Editing a minibinder against a DUF4440 domain-containing protein

The target is a DUF4440 domain-containing protein from Pseudomonadota.

Target sequence: MTTQKDIMELERRFWQAMVDMDVDTAISLLDRDSVSVSGGGIHAFTPDEYKAMALAGDGRITAFEFSDERVIFPTPDVAVASYRADQSFTVGGERHDMVVYDTTTWVRKNGAWVASAHTETPRQPAS

Starting binder sequence: MRKTLKEALLEVAEAYSEEQGAKPVDIYLSQMTGKLYFIFENGSEVGMEVNEALAKAREILAAQ

Predicted starting complex, target first:
């Protein structure tokens, strides 16, 4: 039986793969077609498109910490993870920090869990 | 004092200020897409490919 802890371990495995630049592990966790949604729009991609982008891009996540974790199971084969992430990232060699509130929809296909949909909302700027 | 890379990236984002109705104030990296997102004062966002954003920011820095 898959638990909330098991799903959050998959989420951490994906984020750790980004930190480690382990593109093969990251794409192994993706559905055949995935979508990411933020205030900037909708981005659909395949594992091959993700790999090309990851190998070409200069930005990377360097550290993360999850909190406020919650996982629901609409069916035994669908999990929706939600969490706060305190992330660090680099762009152009410069380090930045950001808090984001994310969801990931995980689907079990042929005995394996894959990420099919992701949403990301940055914490609102203080004005 | 010299302009920082983040300041140059926010200057790149200023091209969107009229359309967004707000000033850019921050950036973040999308975990799934590898895009850099510009965050505006009103909470709106615009995404740009990281390498495109860096190229534009570096043009600004080189002109300083």
């Amino acid at each position: 039986m898959t638990t909330q802890k098991d799903i959050m371990e998959l989420e951490r495995r994906f984020w750790q793969a980004m930190v480690d630049m382990d593109v093969d592990t990251a794409i192994s966790l993706l559905d055949r077609d995935s979508v990411s949604v933020s205030g900037g729009g909708i981005h659909a991609f395949t594992p091959d498109e993700y790999k090309a982008m990851a190998l070409a891009g200069d930005g990377r996540i360097t550290a993360f910490e999850f909190s406020d974790e919650r996982v629901i199971f609409p069916t035994p084969d669908v999990a929706v993870a939600s969490y706060r992430a305190d992330q660090s990232f680099t762009v152009g060699g410069e380090r930045h920090d950001m808090v984001v509130y994310d969801t990931t929809t995980w689907v079990r296909k042929n005995g394996a869990w894959v990420a099919s949909a992701h949403t990301e909302t940055p914490r609102q700027p203080a004005s | 004092m010299r302009k920082t890379l983040k300041e140059a990236l926010l200057e790149v984002a200023e091209a969107y200020s009229e359309e967004q109705g707000a000033k850019p104030v921050d950036i973040y990296l999308s975990q799934m897409t590898g895009k850099l997102y510009f965050i505006f004062e009103n909470g709106s966002e615009v995404g740009m490919e990281v390498n495109e954003a860096l190229a534009k920011a570096r043009e600004i820095l080189a002109a300083q």

All structures and binding effects here are predictions from computer-modelled interfaces, not measurements.

The first trial makes Q31S in a binder loop, where Q31 rests against target M18. The variant's affinity is estimated to be close to that of the starting design, which remains the current lead. S31 keeps that contact, reaches target W15 and hydrogen bonds to target E120 through both side chain and backbone. The added contacts bring no clear benefit, perhaps because polar groups must give up bonds to water to pair with each other.

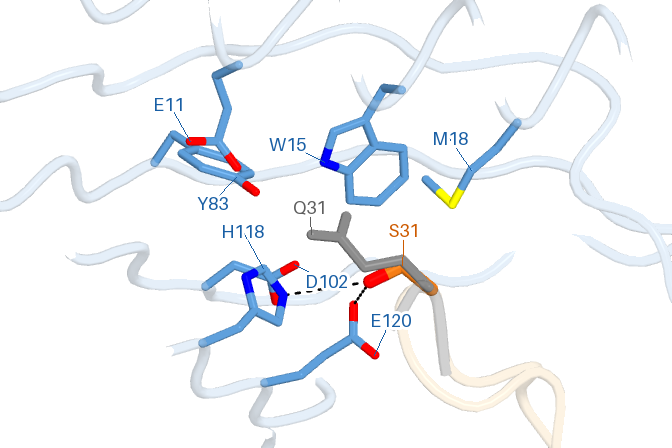
Q31S, with the old side chain gray, the new one orange and target residues including W15, M18 and E120 blue. Each close-up shows one of several predicted models, with close polar atoms joined by dashes; the text counts only contacts that most of the models share.

Trial 2 makes F40W in the binder's second strand, where F40 only grazes target P125. The edit is predicted to leave binding essentially unchanged, and it is not kept. Tryptophan makes the same marginal contact, suggesting that a larger ring here finds no more target surface to cover.

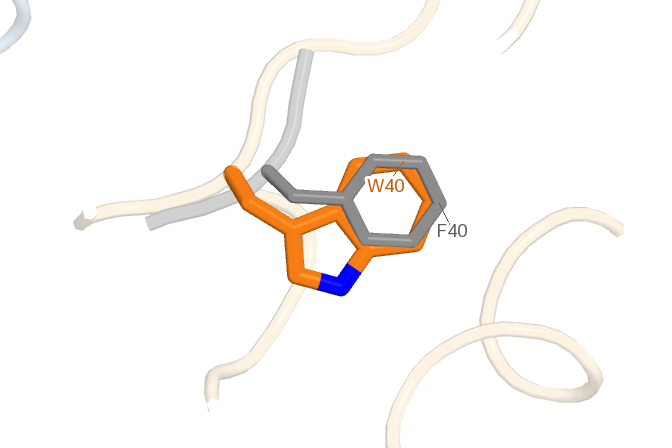
F40W, with no target residue close enough to be drawn.

Trial 3 combines L29V and G34I. In the binder's first strand, L29 lies against target G59, R60, I61 and F89, while G34 in the second strand just brushes target M53. The computed effect on binding is unfavorable, and both edits are dropped. I34 reaches target M18 and A54, but V29 retains only target F89. Shortening the leucine may cost more packing than the isoleucine adds, although the pair does not separate the two effects.

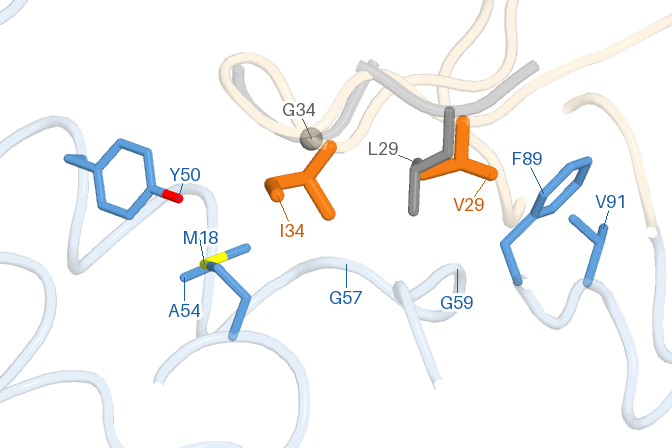
L29V and G34I among target M18, A54, G59 and F89.

Trial 4 pairs I39V with V50L. I39, in the binder's second strand, touches target M98, P122 and P125, and V50 in its second helix touches target D58. Predicted affinity falls below that of the current lead, which stays in place. V39 loses target M98, while L50 adds target V91. Thinner hydrophobic packing at position 39 is a plausible cause, but either edit could be responsible.

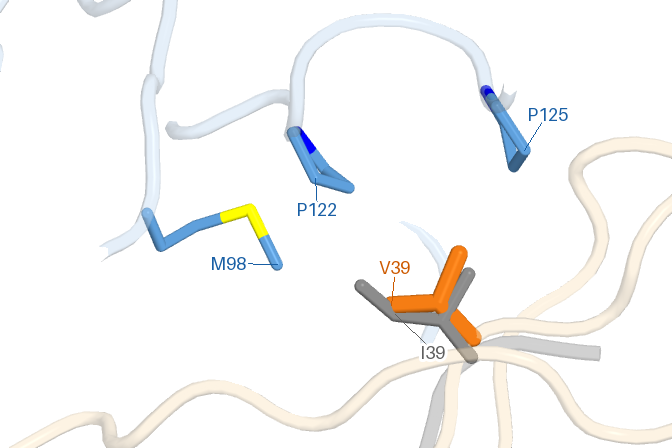
I39V beside target M98, P122 and P125.

Trial 5 makes G34H, replacing the glycine that scarcely meets target M53. In the model this makes for a better binder, and the variant becomes the current lead. H34 lies against target helix residues Y50, M53 and A54 and hydrogen bonds to that tyrosine. Nearby, binder S30 gains a hydrogen bond to target E120, and the backbone of binder Q31 gains one to target Y50. The ring probably fills space that glycine leaves empty and may help seat the adjoining loop.

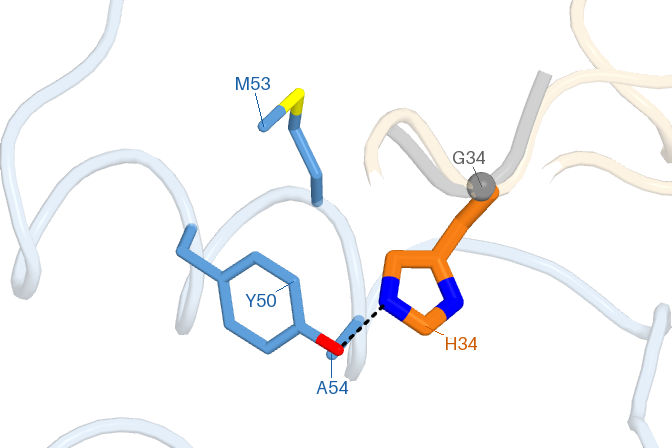
G34H beside target Y50, M53 and A54.

Trial 6 makes H34F, exchanging the ring that contacts target Y50, M53 and A54. The predicted effect is neutral, so H34 stays. Phenylalanine covers the same residues and adds target M18, but its side chain cannot hydrogen bond. Either ring packing matters more than that bond, or the added hydrophobic contact compensates for its loss.

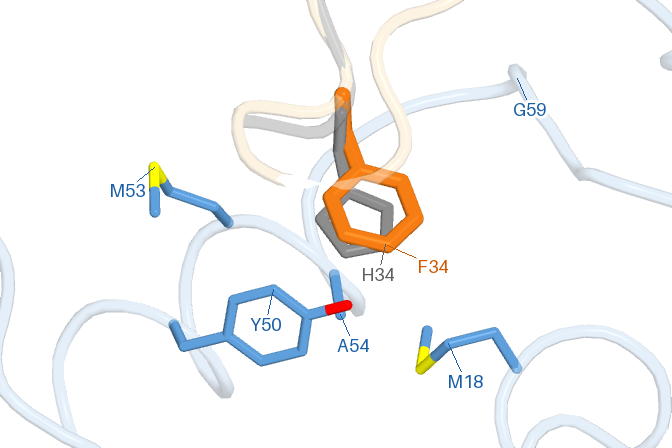
H34F among target M18, Y50, M53 and A54.

Trial 7 combines M1H with Q31S. Binder M1 has no lasting target contact, whereas Q31 now touches target W15 and M18 and hydrogen bonds to target H118 and Y50. Affinity is estimated to be higher than that of the current lead, and both edits are carried forward. H1 also makes no stable contact. S31 trades the bond to target Y50 for side-chain and backbone bonds to target E120. Since Q31S alone was neutral earlier, serine may fit better with H34 present, but a contribution from M1H cannot be excluded.

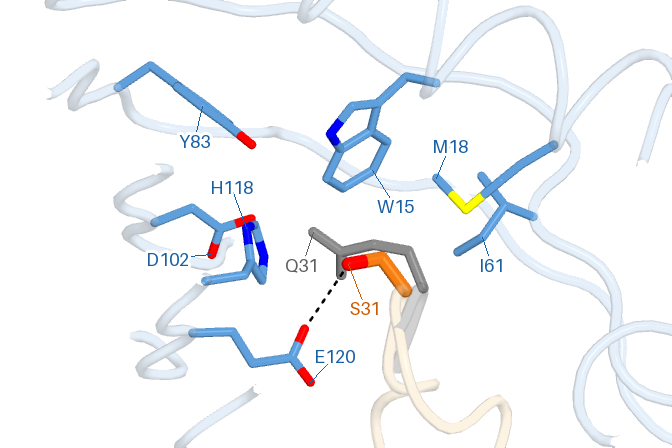
Q31S among target W15, M18, H118 and E120.

Trial 8 makes L5N and K6T in the binder's first helix. L5 contacts target G92 and E94, while K6 touches target H96 and bonds through its backbone to target E94. The pair is expected to make a worse binder and is set aside. Both new residues hydrogen bond to target E94, and N5 also bonds to the backbone of target G92, but binder L54 loses target D58. The new bonds may not repay the loss of leucine's reach or lysine's positive charge.

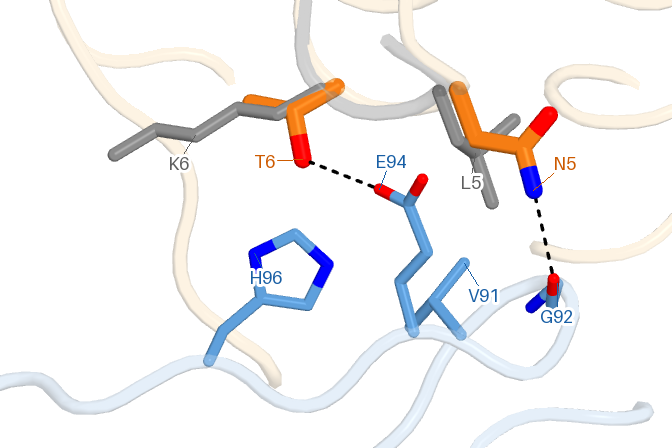
L5N and K6T near target V91, G92, E94 and H96.

Trial 9 makes E41R in a binder loop, where E41 only skims target P125. The computed effect is neutral, and the current lead is retained. R41 has similarly faint contact with target P125 and A126. Even a charge reversal seems to matter little at this uncharged edge of the site.

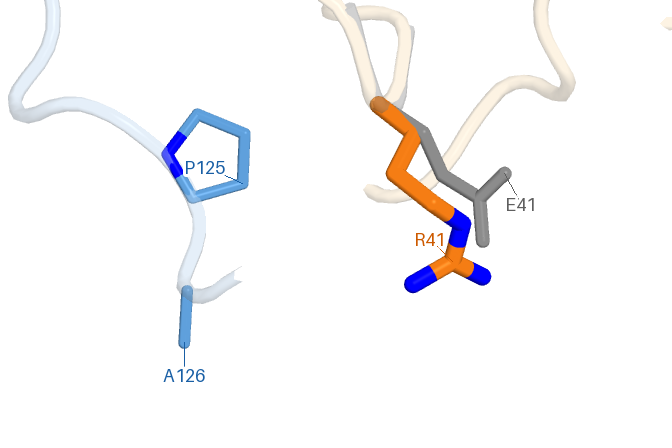
E41R near target P125 and A126.

Trial 10 makes M32W at a binder loop residue nestled among target F14, S36, F45 and H118. Estimated affinity is close to that of the current lead, so methionine stays. W32 loses target F45 but extends to target L30, S34, V35, A115 and A117. The pocket appears to accommodate a larger hydrophobic group without rewarding it.

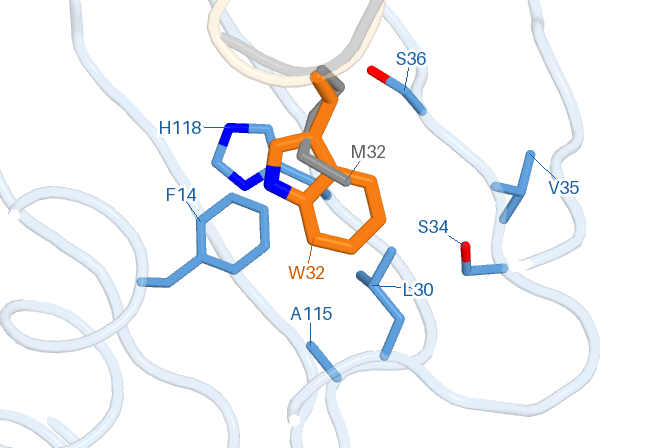
M32W among target F14, L30, S36 and H118.

Trial 11 makes Y28E in the binder's first strand, where the tyrosine lies across target M98, V100, E120 and P122. The edit is predicted to make a far worse binder and is rejected. E28 keeps its packing only with target M98 and brings a negative charge close to target E120. Binder L29, S30 and S31 lose hydrogen bonds to target Q87, E120 and H118, respectively. Lost aromatic packing and charge repulsion probably combine to unsettle the whole segment.

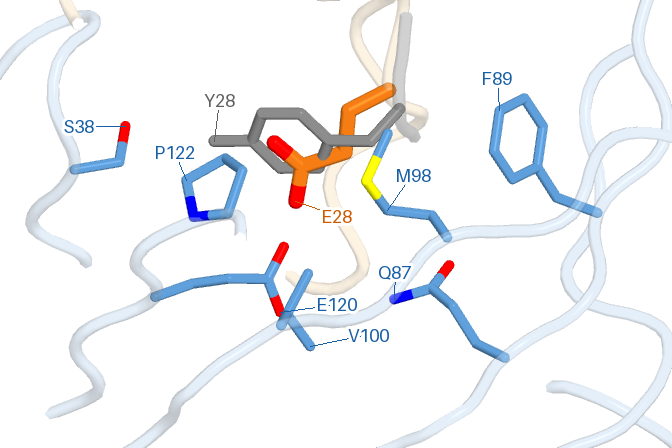
Y28E among target M98, V100, E120 and P122.

Trial 12 makes T33F, replacing a loop threonine that touches target H43. The modelled effect on binding is unfavorable, and T33 is retained. F33 adds target F45 and M53, but binder L29 and S30 lose their hydrogen bonds to the target, and binder M32 leaves target S36. The bulky ring seems to gain its contacts at its neighbors' expense.

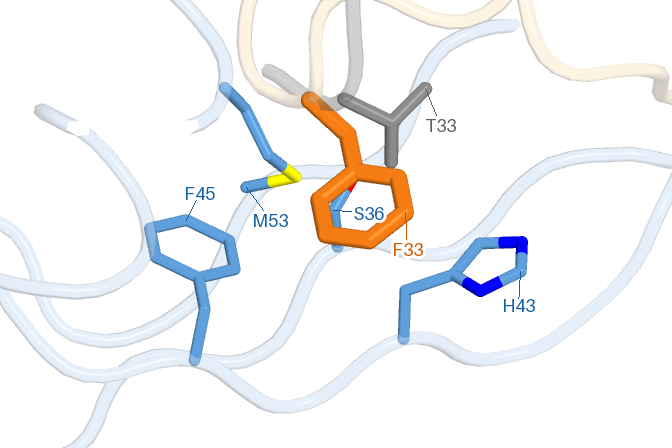
T33F near target S36, H43, F45 and M53.

Trial 13 pairs K6R with L54V. Binder K6 contacts target E94 and H96, and L54 in the second helix rests on target D58, V91 and G92. Predicted affinity is about the same as that of the current lead, and neither edit is kept. R6 loses the backbone bond to target E94 and only grazes H96, while V54 loses target D58. These contacts may be dispensable, or offset by gains elsewhere, such as binder L36 meeting target V91.

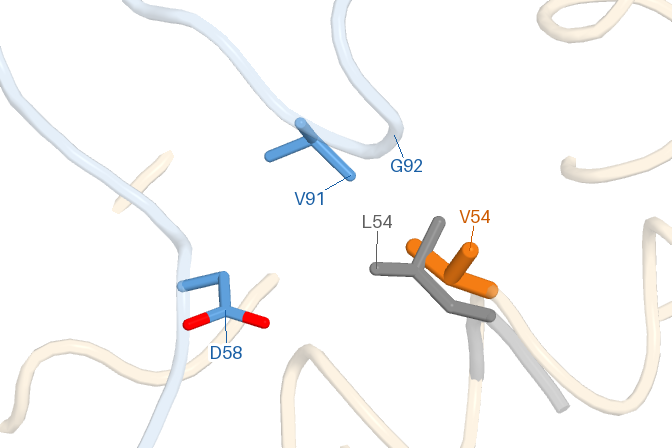
L54V beside target D58, V91 and G92.

Trial 14 combines I39R and L54F. Binder I39 sits on target M98, P122 and P125, and binder L54 on target D58, V91 and G92. The model gives a far worse binder, and the pair is discarded. R39 hydrogen bonds to target Q124 and the P122 backbone but gives up M98 and P125. F54 loses target D58, and the binder's first helix loses contacts too. A charge on a hydrophobic patch, crowding by the larger ring, or both could explain the drop.

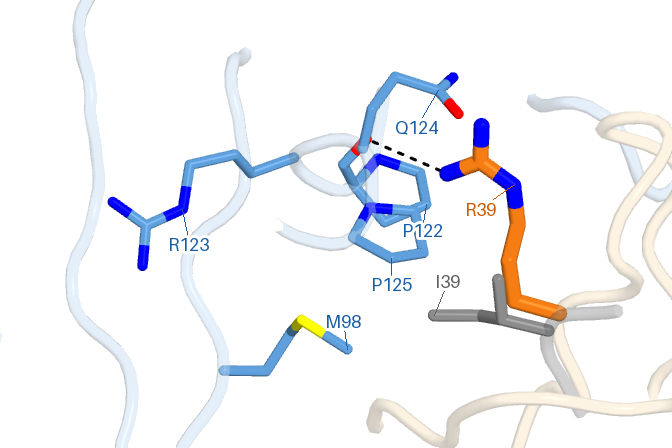
I39R near target M98, P122, Q124 and P125.

Trial 15 makes M32K and T33N. Binder M32 occupies the pocket of target F14, S36, F45 and H118, with T33 alongside on target H43. The prediction is unfavorable, so the current lead stands. N33 preserves the threonine's contact, but K32 loses target S36 and F45, and binder S30 loses its bond to target E120. Placing a charge in a largely aromatic pocket is a likely cost, though neither edit is tested alone.

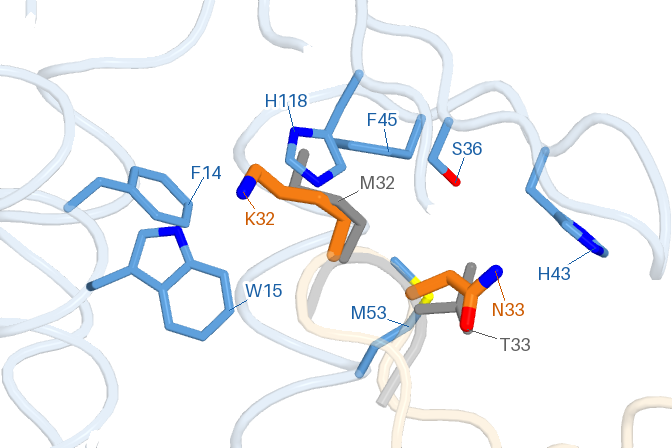
M32K and T33N among target F14, H43, F45 and H118.

Trial 16 makes L5Q, where the leucine leans on target G92 and E94. The variant's affinity is estimated to be higher, and it becomes the current lead. Q5 contacts target V91 and E94 and hydrogen bonds to target H96 and the V91 backbone. Glutamine is one carbon longer than the asparagine tried with K6T, and probably has the reach to pack while placing its amide between these polar partners.

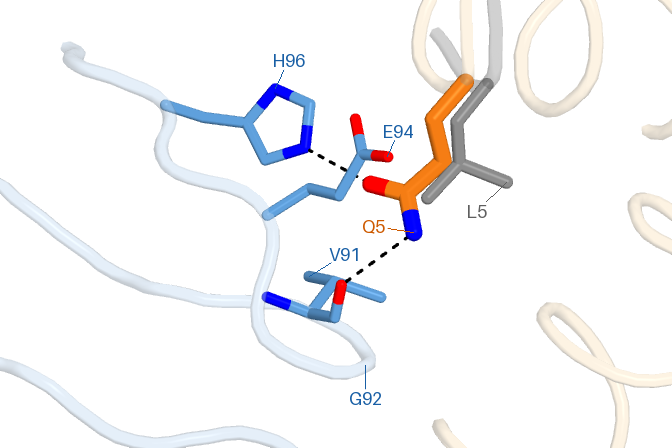
L5Q beside target V91, G92, E94 and H96.

Trial 17 makes K6E at a lysine that now only brushes target H96. The edit is expected to make a far worse binder, and K6 stays. E6 settles against target H96, while binder Q5 loses its bond to that histidine and its packing with target V91. Glutamate may displace Q5 and may also be repelled by nearby target E94. A position with little direct contact can thus still be sensitive to substitution.

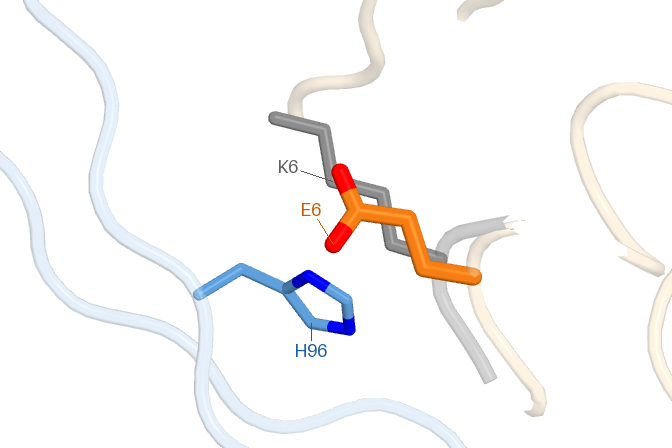
K6E beside target H96.

Trial 18 makes I27A in the binder's first strand, where I27 touches target F89 and H96. The computed effect is neutral, and the edit is not adopted. A27 makes only glancing contact with target F89 and M98, but binder L36 now meets target F89, which may compensate for the smaller side chain.

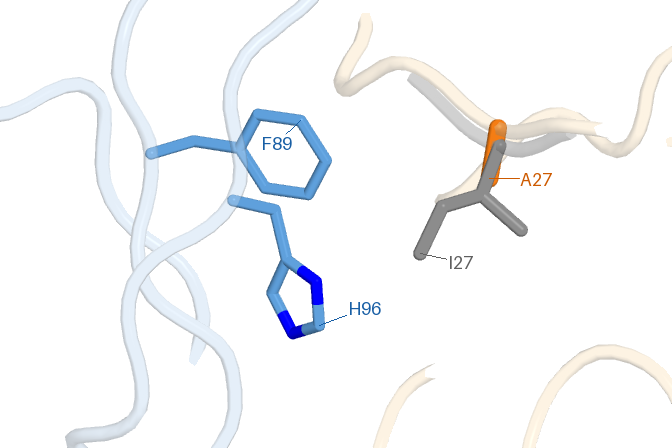
I27A near target F89 and H96.

The best design overall is the lead from trial 16. It carries M1H, L5Q, Q31S and G34H and is predicted to bind far better than the starting design, with a confidently modelled interface.

Final binder sequence: HRKTQKEALLEVAEAYSEEQGAKPVDIYLSSMTHKLYFIFENGSEVGMEVNEALAKAREILAAQ

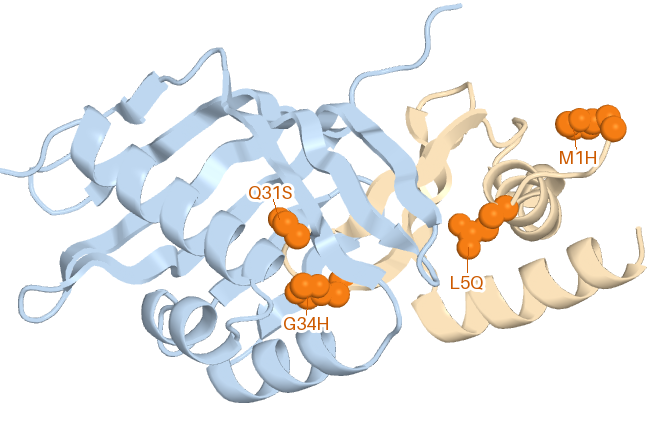
The final complex, with the target pale blue, the binder pale orange and side chains that differ from the start as orange spheres.

Against this target, the predictions favor an interface centered on binder positions 28 to 34. They favor tyrosine at 28 over target M98, V100 and P122, and leucine at 29 against target I61 and F89. Serines at 30 and 31 supply hydrogen bonds to target E120. Position 32 suits a large hydrophobic side chain, methionine or tryptophan, and 33 a compact one such as threonine. At 34, histidine or phenylalanine covers target Y50, M53 and A54. Outside this segment, the predictions favor glutamine at 5 to bridge target V91 and H96, a positive residue at 6, and isoleucine at 39 on target M98, P122 and P125. Binder positions 27, 40 and 41 tolerate the edits tried.

The predictions argue most clearly against acidic residues at binder positions 6 and 28 and a bulky ring at 33. With less certainty, because the edits come in pairs, they also disfavor shortening 29 or 39 and placing a positive charge at 32 or 39. Added contacts alone are not enough: the favored side chains match the local target surface while leaving their neighbors' main packing and hydrogen bonds in place.